The target is a BON domain-containing protein, possibly a single domain of it.

Target sequence: MRYEIRIEGHLSETLAKAFPELGHVVMSGQTVLFGPVVDEAHLYGLLARCQSLGLRVVEMRQLPD

Starting antibody Fv (heavy chain H: and light chain L:, each numbered sequentially): VH: QVQLVQSGAEVKKPGSSVKVSCKASGGKDSYSTTSWVRQAPGQGLEWMGWIFSILGETNYAQKFQGRVIITADESSNTAYMELNSLKSEDTAVYYCAKSLAYKPGEVIIVLLGLGGIWGQGTMVTVSS VL: DIVLTQTPLSLPVSLGDQASISCRSSQSLLDDDGTNYLHWYLQKPGQSPKLLIYKASIRASGVPDRFSGSGSGTDFTLKISRVEAEDLGVYFCSQSYSSPSTTFGAGTKLELK

The predicted pose of the binder on its target:
Amino acid sequence: MRYEIRIEGHLSETLAKAFPELGHVVMSGQTVLFGPVVDEAHLYGLLARCQSLGLRVVEMRQLPD
Amino acid sequence: QVQLVQSGAEVKKPGSSVKVSCKASGGKDSYSTTSWVRQAPGQGLEWMGWIFSILGETNYAQKFQGRVIITADESSNTAYMELNSLKSEDTAVYYCAKSLAYKPGEVIIVLLGLGGIWGQGTMVTVSS
Amino acid sequence: DIVLTQTPLSLPVSLGDQASISCRSSQSLLDDDGTNYLHWYLQKPGQSPKLLIYKASIRASGVPDRFSGSGSGTDFTLKISRVEAEDLGVYFCSQSYSSPSTTFGAGTKLELK
Repeated sequence: MRYEIRIEGHLSETLAKAFPELGHVVMSGQTVLFGPVVDEAHLYGLLARCQSLGLRVVEMRQLPD
Repeated sequence: QVQLVQSGAEVKKPGSSVKVSCKASGGKDSYSTTSWVRQAPGQGLEWMGWIFSILGETNYAQKFQGRVIITADESSNTAYMELNSLKSEDTAVYYCAKSLAYKPGEVIIVLLGLGGIWGQGTMVTVSS
Repeated sequence: DIVLTQTPLSLPVSLGDQASISCRSSQSLLDDDGTNYLHWYLQKPGQSPKLLIYKASIRASGVPDRFSGSGSGTDFTLKISRVEAEDLGVYFCSQSYSSPSTTFGAGTKLELK
């Protein structure tokens, strides 16, 4: 399974390193994390990591294979 | 060292369509985006649209909405730009460009909207 | 839409001169993180554009240090400390503040007088 997680604002390079398993697209006003997610527990772990880092998730969706 | 190689020059009649290809060689860059930019003779650069196939996203400049179709084939590392209902003012060199990407440590960061690598250009001439 | 205005449109120089090119934006390109989404390209005659400077002041890989970018918000400058023959061509500023949408300035032709 692959997912994207859209975060409001920019991730600093230091914060981006907290998601080494994901690709990152940086644009004005948002950062998009994307990549493989092995199961729902992994997905919830990614969202919990976002929350613990104070990141505001705007959107999450499963990507087509 | 990724290189972008575009299809050859084309001469087209008004009302027809053109499809330009852009093949990435010298390495796979699955995280980058492909933008299409054109330049009429003696004119500046004009952004047409963009594709990020891994996210399933496209975006077109308003001027070209409804006439341009940008697609990608990830298996061949090739992006395509198709422009329909050609007019004489569509005579231009058409460029593809891939986003600048960099890797601080193990993380890949893609800078959207920034042409790090450009193809050689494809001249499209629209005349009767 | 964000409009970029370059001045001058033509810049005649002698080799070894310092050159300065201005780009003014119709609205601020400065993001909340302090990043300016303004970039500079050089297009040599018969060639594709090449990225020179991104985020207002960062030189792209392989770009000589005689090129420098400065400015913030709406006013940006590209400087060449000592013009060489290989620097001749058309310079474009570009913004990605409205990404994925992009706009370009009209270009500045750097040419021998």

No measurements stand behind the structures or outcomes here; all are computed predictions.

## Mutant 1

Would H:I109S help or hurt the interaction with the target?

Prediction: It helps. The starting design has no reliable pose, whereas H:Ser109 in CDR-H3 hydrogen-bonds to and rests against the target's His24 (target residues carry no prefix). A small polar side chain may suit this spot better than a bulky hydrophobic one. This mutant becomes the template for further edits.

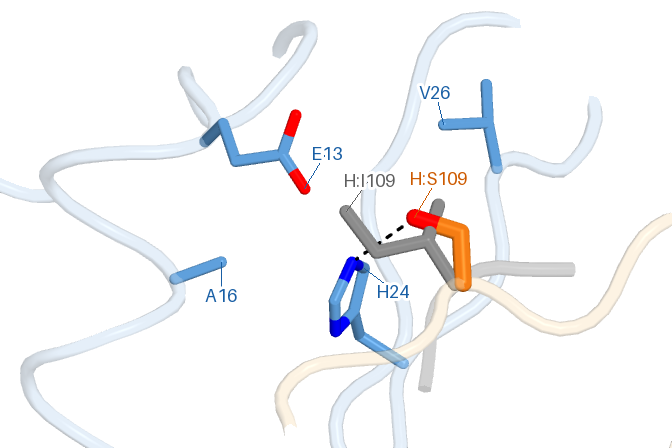
H:I109S near Glu13, Ala16, His24 and Val26, with the old side chain gray, the new one orange and target residues blue. Dashes in these pictures mark polar contacts in a single prediction; the discussion ignores those that don't recur across predictions.

## Mutant 2

What does H:T33A do to affinity?

Prediction: It leaves it about the same. Neither threonine nor alanine at this CDR-H1 position holds a contact with the target. Elsewhere, L:Asp33 comes to rest on Ser12, without evident benefit. The template stays.

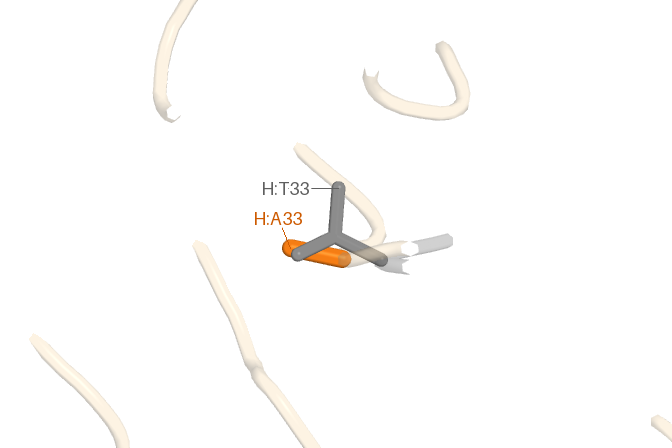
H:T33A, with no target residue close enough to draw.

## Mutant 3

Is H:L55Q with H:Y102L worth synthesizing for tighter binding?

Prediction: No, it probably binds worse. In the template, H:Leu55 of CDR-H2 nestles against Glu4, Val32, Phe34 and Leu63, and its backbone hydrogen-bonds to Arg61. H:Tyr102 of CDR-H3 lies on Leu22 and Gly23. The mutant has no dependable pose and is dropped. Polar glutamine may suit that largely hydrophobic patch poorly, but either edit could be responsible.

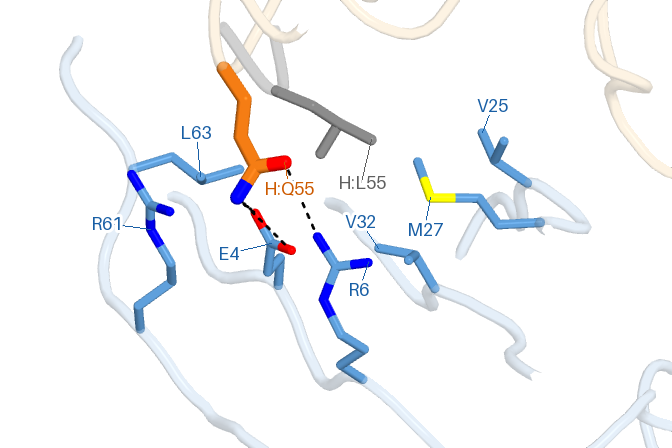
H:L55Q among Glu4, Arg6, Val25, Met27, Val32, Arg61 and Leu63.

## Mutant 4

Before H:Y31M with H:L55I goes on the order sheet, does it hurt binding?

Prediction: Yes, binding suffers. H:Tyr31 of CDR-H1 leans on Phe34, which H:Leu55 also touches, and replacing both leaves the pose uncertain. The new residues are hydrophobic, so shape or the lost aromatic ring may matter. The template is unchanged.

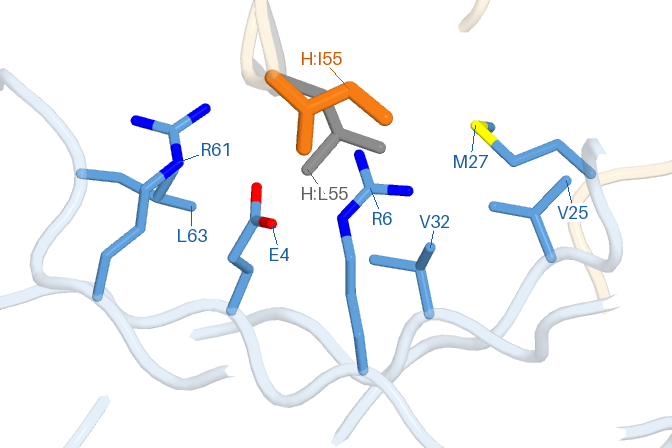
H:L55I among Glu4, Arg6, Val25, Met27, Val32, Arg61 and Leu63.

## Mutant 5

Would H:L55A help or hurt?

Prediction: It hurts. This edit alone is enough to lose the well-defined pose. Alanine's methyl group is probably too small to cover Val32, Phe34 and Leu63 as leucine does. The template keeps its leucine.

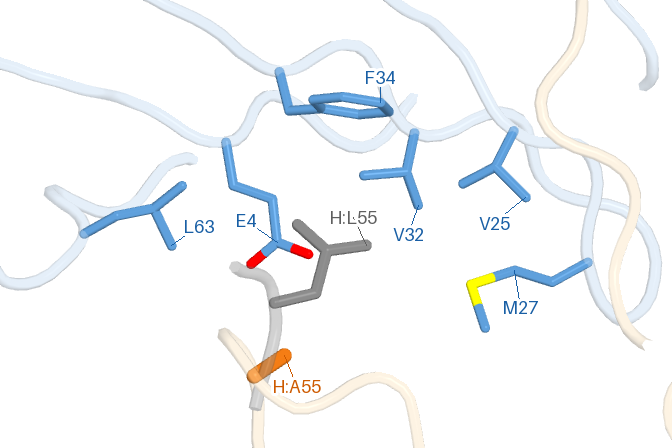
H:L55A near Glu4, Val25, Met27, Val32, Phe34 and Leu63.

## Mutant 6

What do H:L55F and H:L112P together do to affinity?

Prediction: They leave it essentially unchanged. H:Phe55 keeps leucine's packing partners and adds Met27, though the backbone bond to Arg61 goes. In CDR-H3, H:Leu112 covers Val25 and Met27, while proline reaches only Val25. Meanwhile H:Trp50 gains Met27, H:Phe52 trades Phe34 for Met27, and H:Glu57 hydrogen-bonds to Ser28. Gains and losses may cancel, and neither edit is kept.

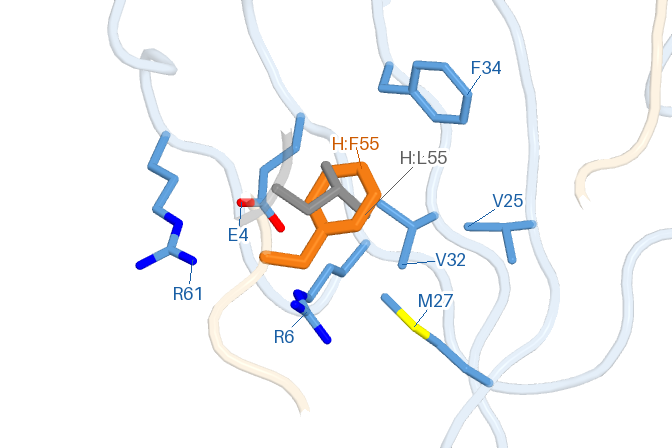
H:L55F among Glu4, Arg6, Val25, Met27, Val32, Phe34 and Arg61.

## Mutant 7

Is H:F52I with H:L112P worth making?

Prediction: No, it likely binds more weakly. H:Phe52 of CDR-H2 sits against Val25 and Phe34, but isoleucine only grazes Val25. H:Pro112 again gives up Met27. Together the smaller side chains seem to leave this hydrophobic surface poorly covered, so the template stands.

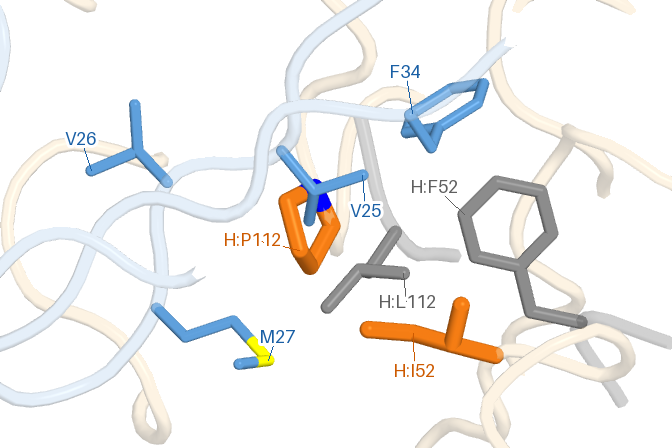
H:L112P and H:F52I beside Val25, Val26, Met27 and Phe34.

## Mutant 8

Does H:G105D hurt binding?

Prediction: No, it is essentially neutral. H:Gly105 in CDR-H3 just brushes Pro20, and aspartate finds no lasting partner. Its charge presumably faces solvent. The edit is set aside.

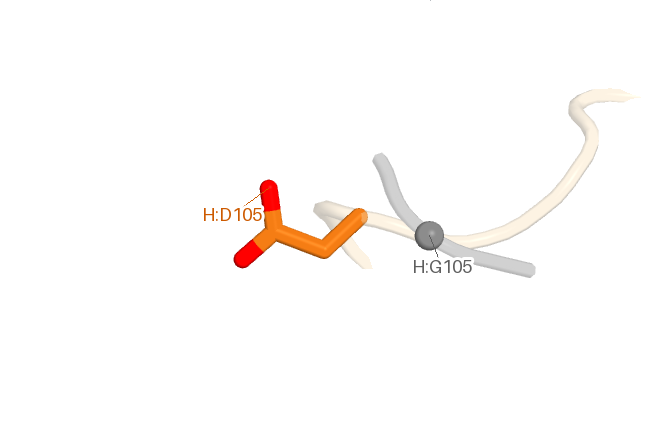
H:G105D, with no target residue within drawing range.

## Mutant 9

Would H:L55F with H:I108S help or hurt?

Prediction: It helps a great deal. The pose shifts, and H:Phe55 adds Met27 to leucine's packing partners while its backbone bonds to Arg6 in place of Arg61. H:Ser108 in CDR-H3 only skims His24, as isoleucine does. H:Phe52 moves from Phe34 to Met27, the H:Ile54 backbone bonds to Arg61, and H:Glu57 bonds to Ser28. H:Val107 lets go of Lys17, and L:Asp31 of His10.

The larger ring plausibly fills the hydrophobic patch better, and serine may spare an exposed greasy side chain. Neither edit is tested alone, so the credit belongs to the pair. This is the new template.

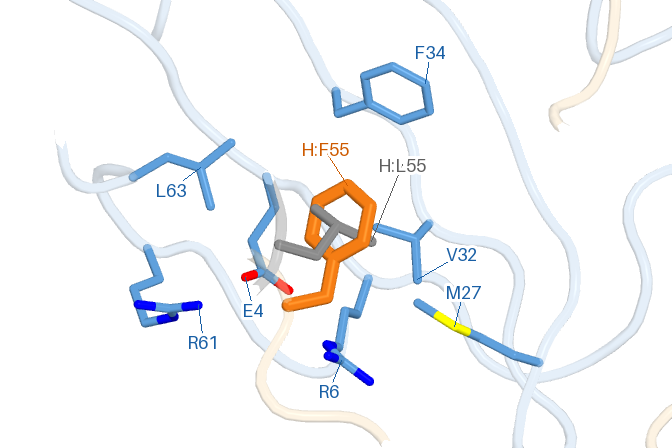
H:L55F among Glu4, Arg6, Met27, Val32, Phe34, Arg61 and Leu63.

## Mutant 10

What does H:Y102K do to affinity?

Prediction: It lowers it sharply. H:Tyr102 now lies against Gly23 and Phe34 and hydrogen-bonds to the Gly23 backbone, whereas lysine holds on to nothing. The pose shifts: H:Pro104 meets Gly23 and Pro36, H:Phe52 returns from Met27 to Phe34, and the backbone bonds to Arg6 and Arg61 disappear. A flexible, charged chain apparently cannot replace the flat ring. The template keeps tyrosine.

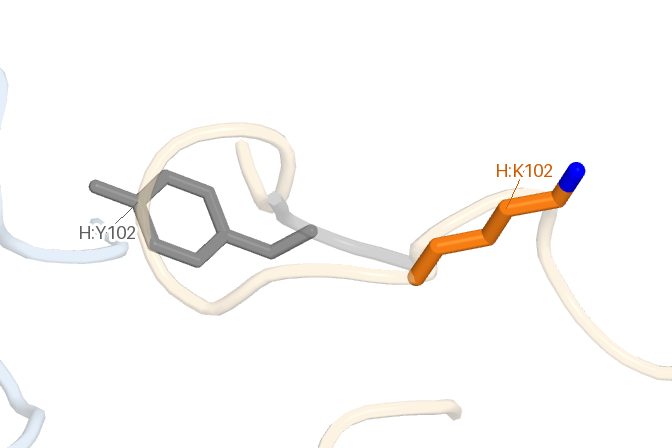
H:Y102K, with the old binder laid onto the new pose and no target residue near enough to draw.

## Mutant 11

Is H:S109T worth synthesizing?

Prediction: No, it probably binds worse. In this template H:Ser109 lightly touches Glu13 and His24, while threonine presses on His24 and hydrogen-bonds to it. These contacts do not explain the decline, though threonine and the original isoleucine both branch next to the backbone, which may suit this loop poorly. Serine stays.

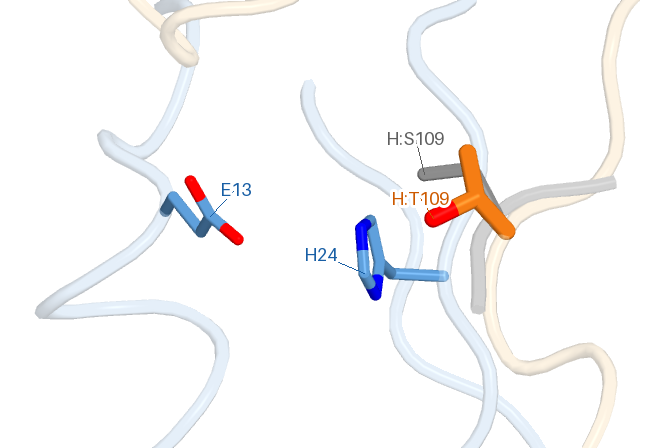
H:S109T beside Glu13 and His24.

## Mutant 12

Before ordering H:E57Y with H:Y102L, should we expect harm to binding?

Prediction: Yes, binding suffers badly. H:Glu57 in CDR-H2 forms a salt bridge with Arg6, bonds to Ser28 and touches Met27. Tyrosine hydrogen-bonds to Glu4 and Arg6 and lies on Met27 and Val32, but has no charge to offer. H:Leu102 loses Gly23 and Phe34. The pose shifts much as with H:Y102K, hinting that losing H:Tyr102 contributes. Both edits are discarded.

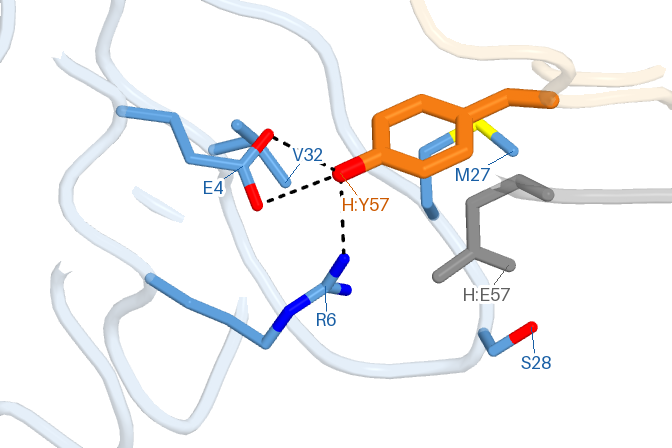
H:E57Y among Glu4, Arg6, Met27, Ser28 and Val32.

## Mutant 13

Would H:E57D with L:D31T help or hurt?

Prediction: It helps. H:Asp57 preserves the Arg6 salt bridge and the contacts with Met27 and Ser28, using a shorter, less flexible side chain. Position L:31 in CDR-L1 has no stable contact before or after, and the H:Phe55 backbone bond to Arg6 is lost. The contacts reveal neither the reason for the gain nor which edit supplies it. Both enter the template.

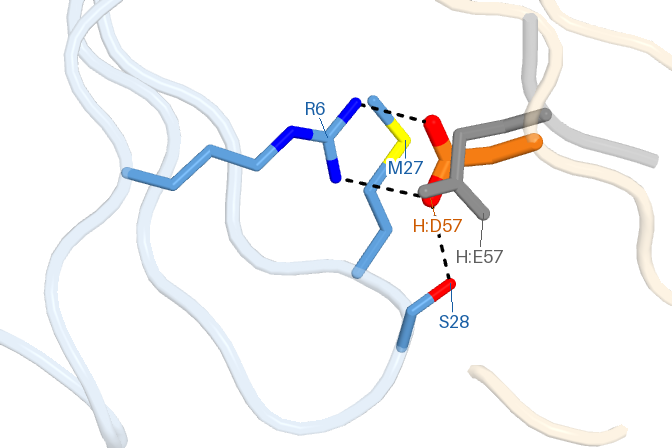
H:E57D beside Arg6, Met27 and Ser28.

## Mutant 14

What do H:D57N and H:S108E do to affinity?

Prediction: They lower it greatly, and no credible pose remains. Asparagine lacks the charge that pairs H:Asp57 with Arg6. Glutamate replaces the small hydroxyl of H:Ser108, which now bonds to the His24 backbone. Either loss could matter, and the template stays.

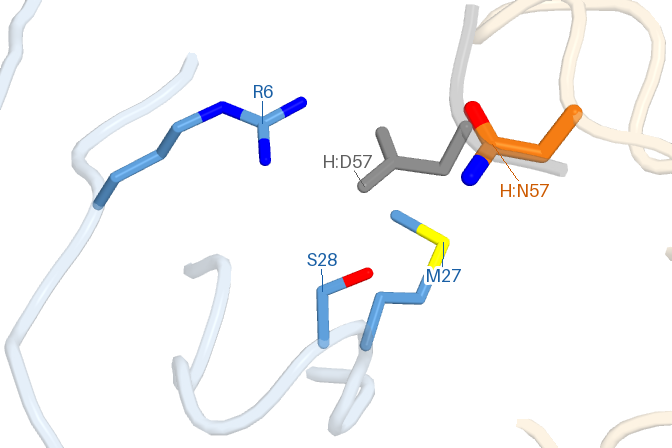
H:D57N beside Arg6, Met27 and Ser28.

## Mutant 15

Is H:L111K with L:S99V worth making?

Prediction: No, it probably binds far worse. Neither original residue grips the target. H:Lys111 in CDR-H3 grazes Glu13, and L:Val99 in CDR-L3 meets Val26. H:Asn59 takes over Ser28 from H:Asp57, and H:Val110 takes Val25 from H:Leu112. These exchanges may signal disturbed loops, but do not clearly account for so large a drop. Neither edit is kept.

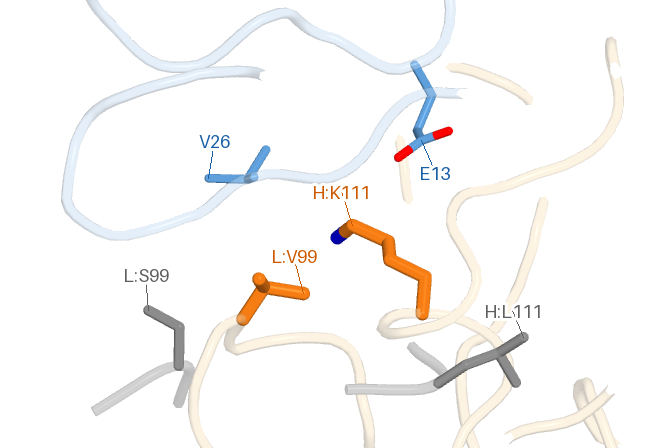
L:S99V and H:L111K near Glu13 and Val26.

## Mutant 16

Does H:G105V with H:L112F hurt binding?

Prediction: Yes, severely, and the pose becomes unreliable. In the template, H:Gly105 skims Pro20 and Leu22, and H:Leu112 covers Val25 and Met27. Phenylalanine may crowd that surface, or valine may strain the loop, although aspartate is tolerated at H:105 in an earlier template. The template is retained.

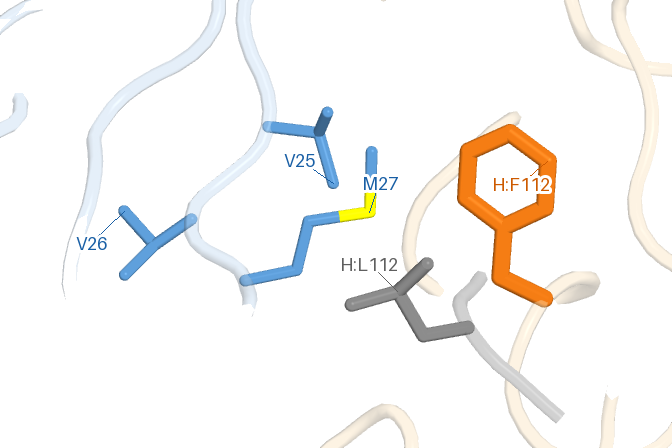
H:L112F near Val25, Val26 and Met27, with the mutant laid onto the earlier design's pose.

## What the predictions favor

The best design is mutant 13, carrying H:L55F, H:E57D, H:I108S, H:I109S and L:D31T. It is predicted to bind far better than the start, with a confidently modelled interface.

Final sequence: VH: QVQLVQSGAEVKKPGSSVKVSCKASGGKDSYSTTSWVRQAPGQGLEWMGWIFSIFGDTNYAQKFQGRVIITADESSNTAYMELNSLKSEDTAVYYCAKSLAYKPGEVSSVLLGLGGIWGQGTMVTVSS VL: DIVLTQTPLSLPVSLGDQASISCRSSQSLLTDDGTNYLHWYLQKPGQSPKLLIYKASIRASGVPDRFSGSGSGTDFTLKISRVEAEDLGVYFCSQSYSSPSTTFGAGTKLELK

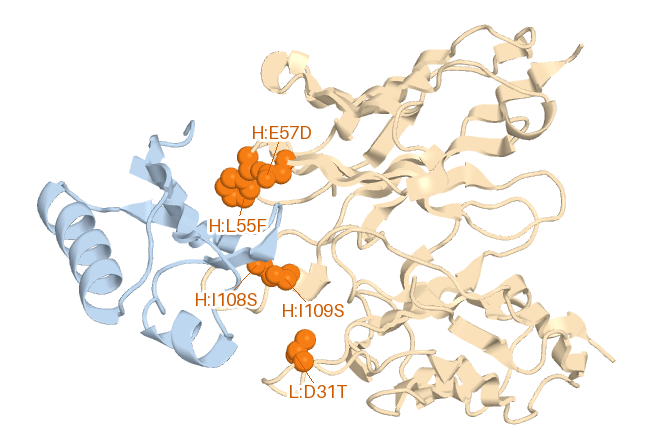
The final complex, with the target pale blue, the binder pale orange and side chains that differ from the start as orange spheres.

The predictions favor broad hydrophobic cover of the target's strands, chiefly Val25, Met27, Val32, Phe34 and Leu63. H:Phe55 is central, supported by H:Trp50, H:Phe52, H:Ile54 and H:Leu112. Tyrosine is favored at H:102, against Gly23 and Phe34, while H:Tyr31 also meets Phe34 and joins H:Ser30 in hydrogen-bonding to Arg2.

Around this core, they favor an acidic residue at H:57 for Arg6 and Ser28, and small serines at H:108 and H:109, which in the final model bond to the backbones of His24 and Val26. The light chain touches little, and L:Asp33 sits close to the like-charged Glu13.

They disfavor alanine at H:55, lysine at H:102 and branched side chains at H:109. On the weaker evidence of paired edits, they also argue against shrinking H:Phe52, enlarging H:Leu112 or removing the charge at H:57.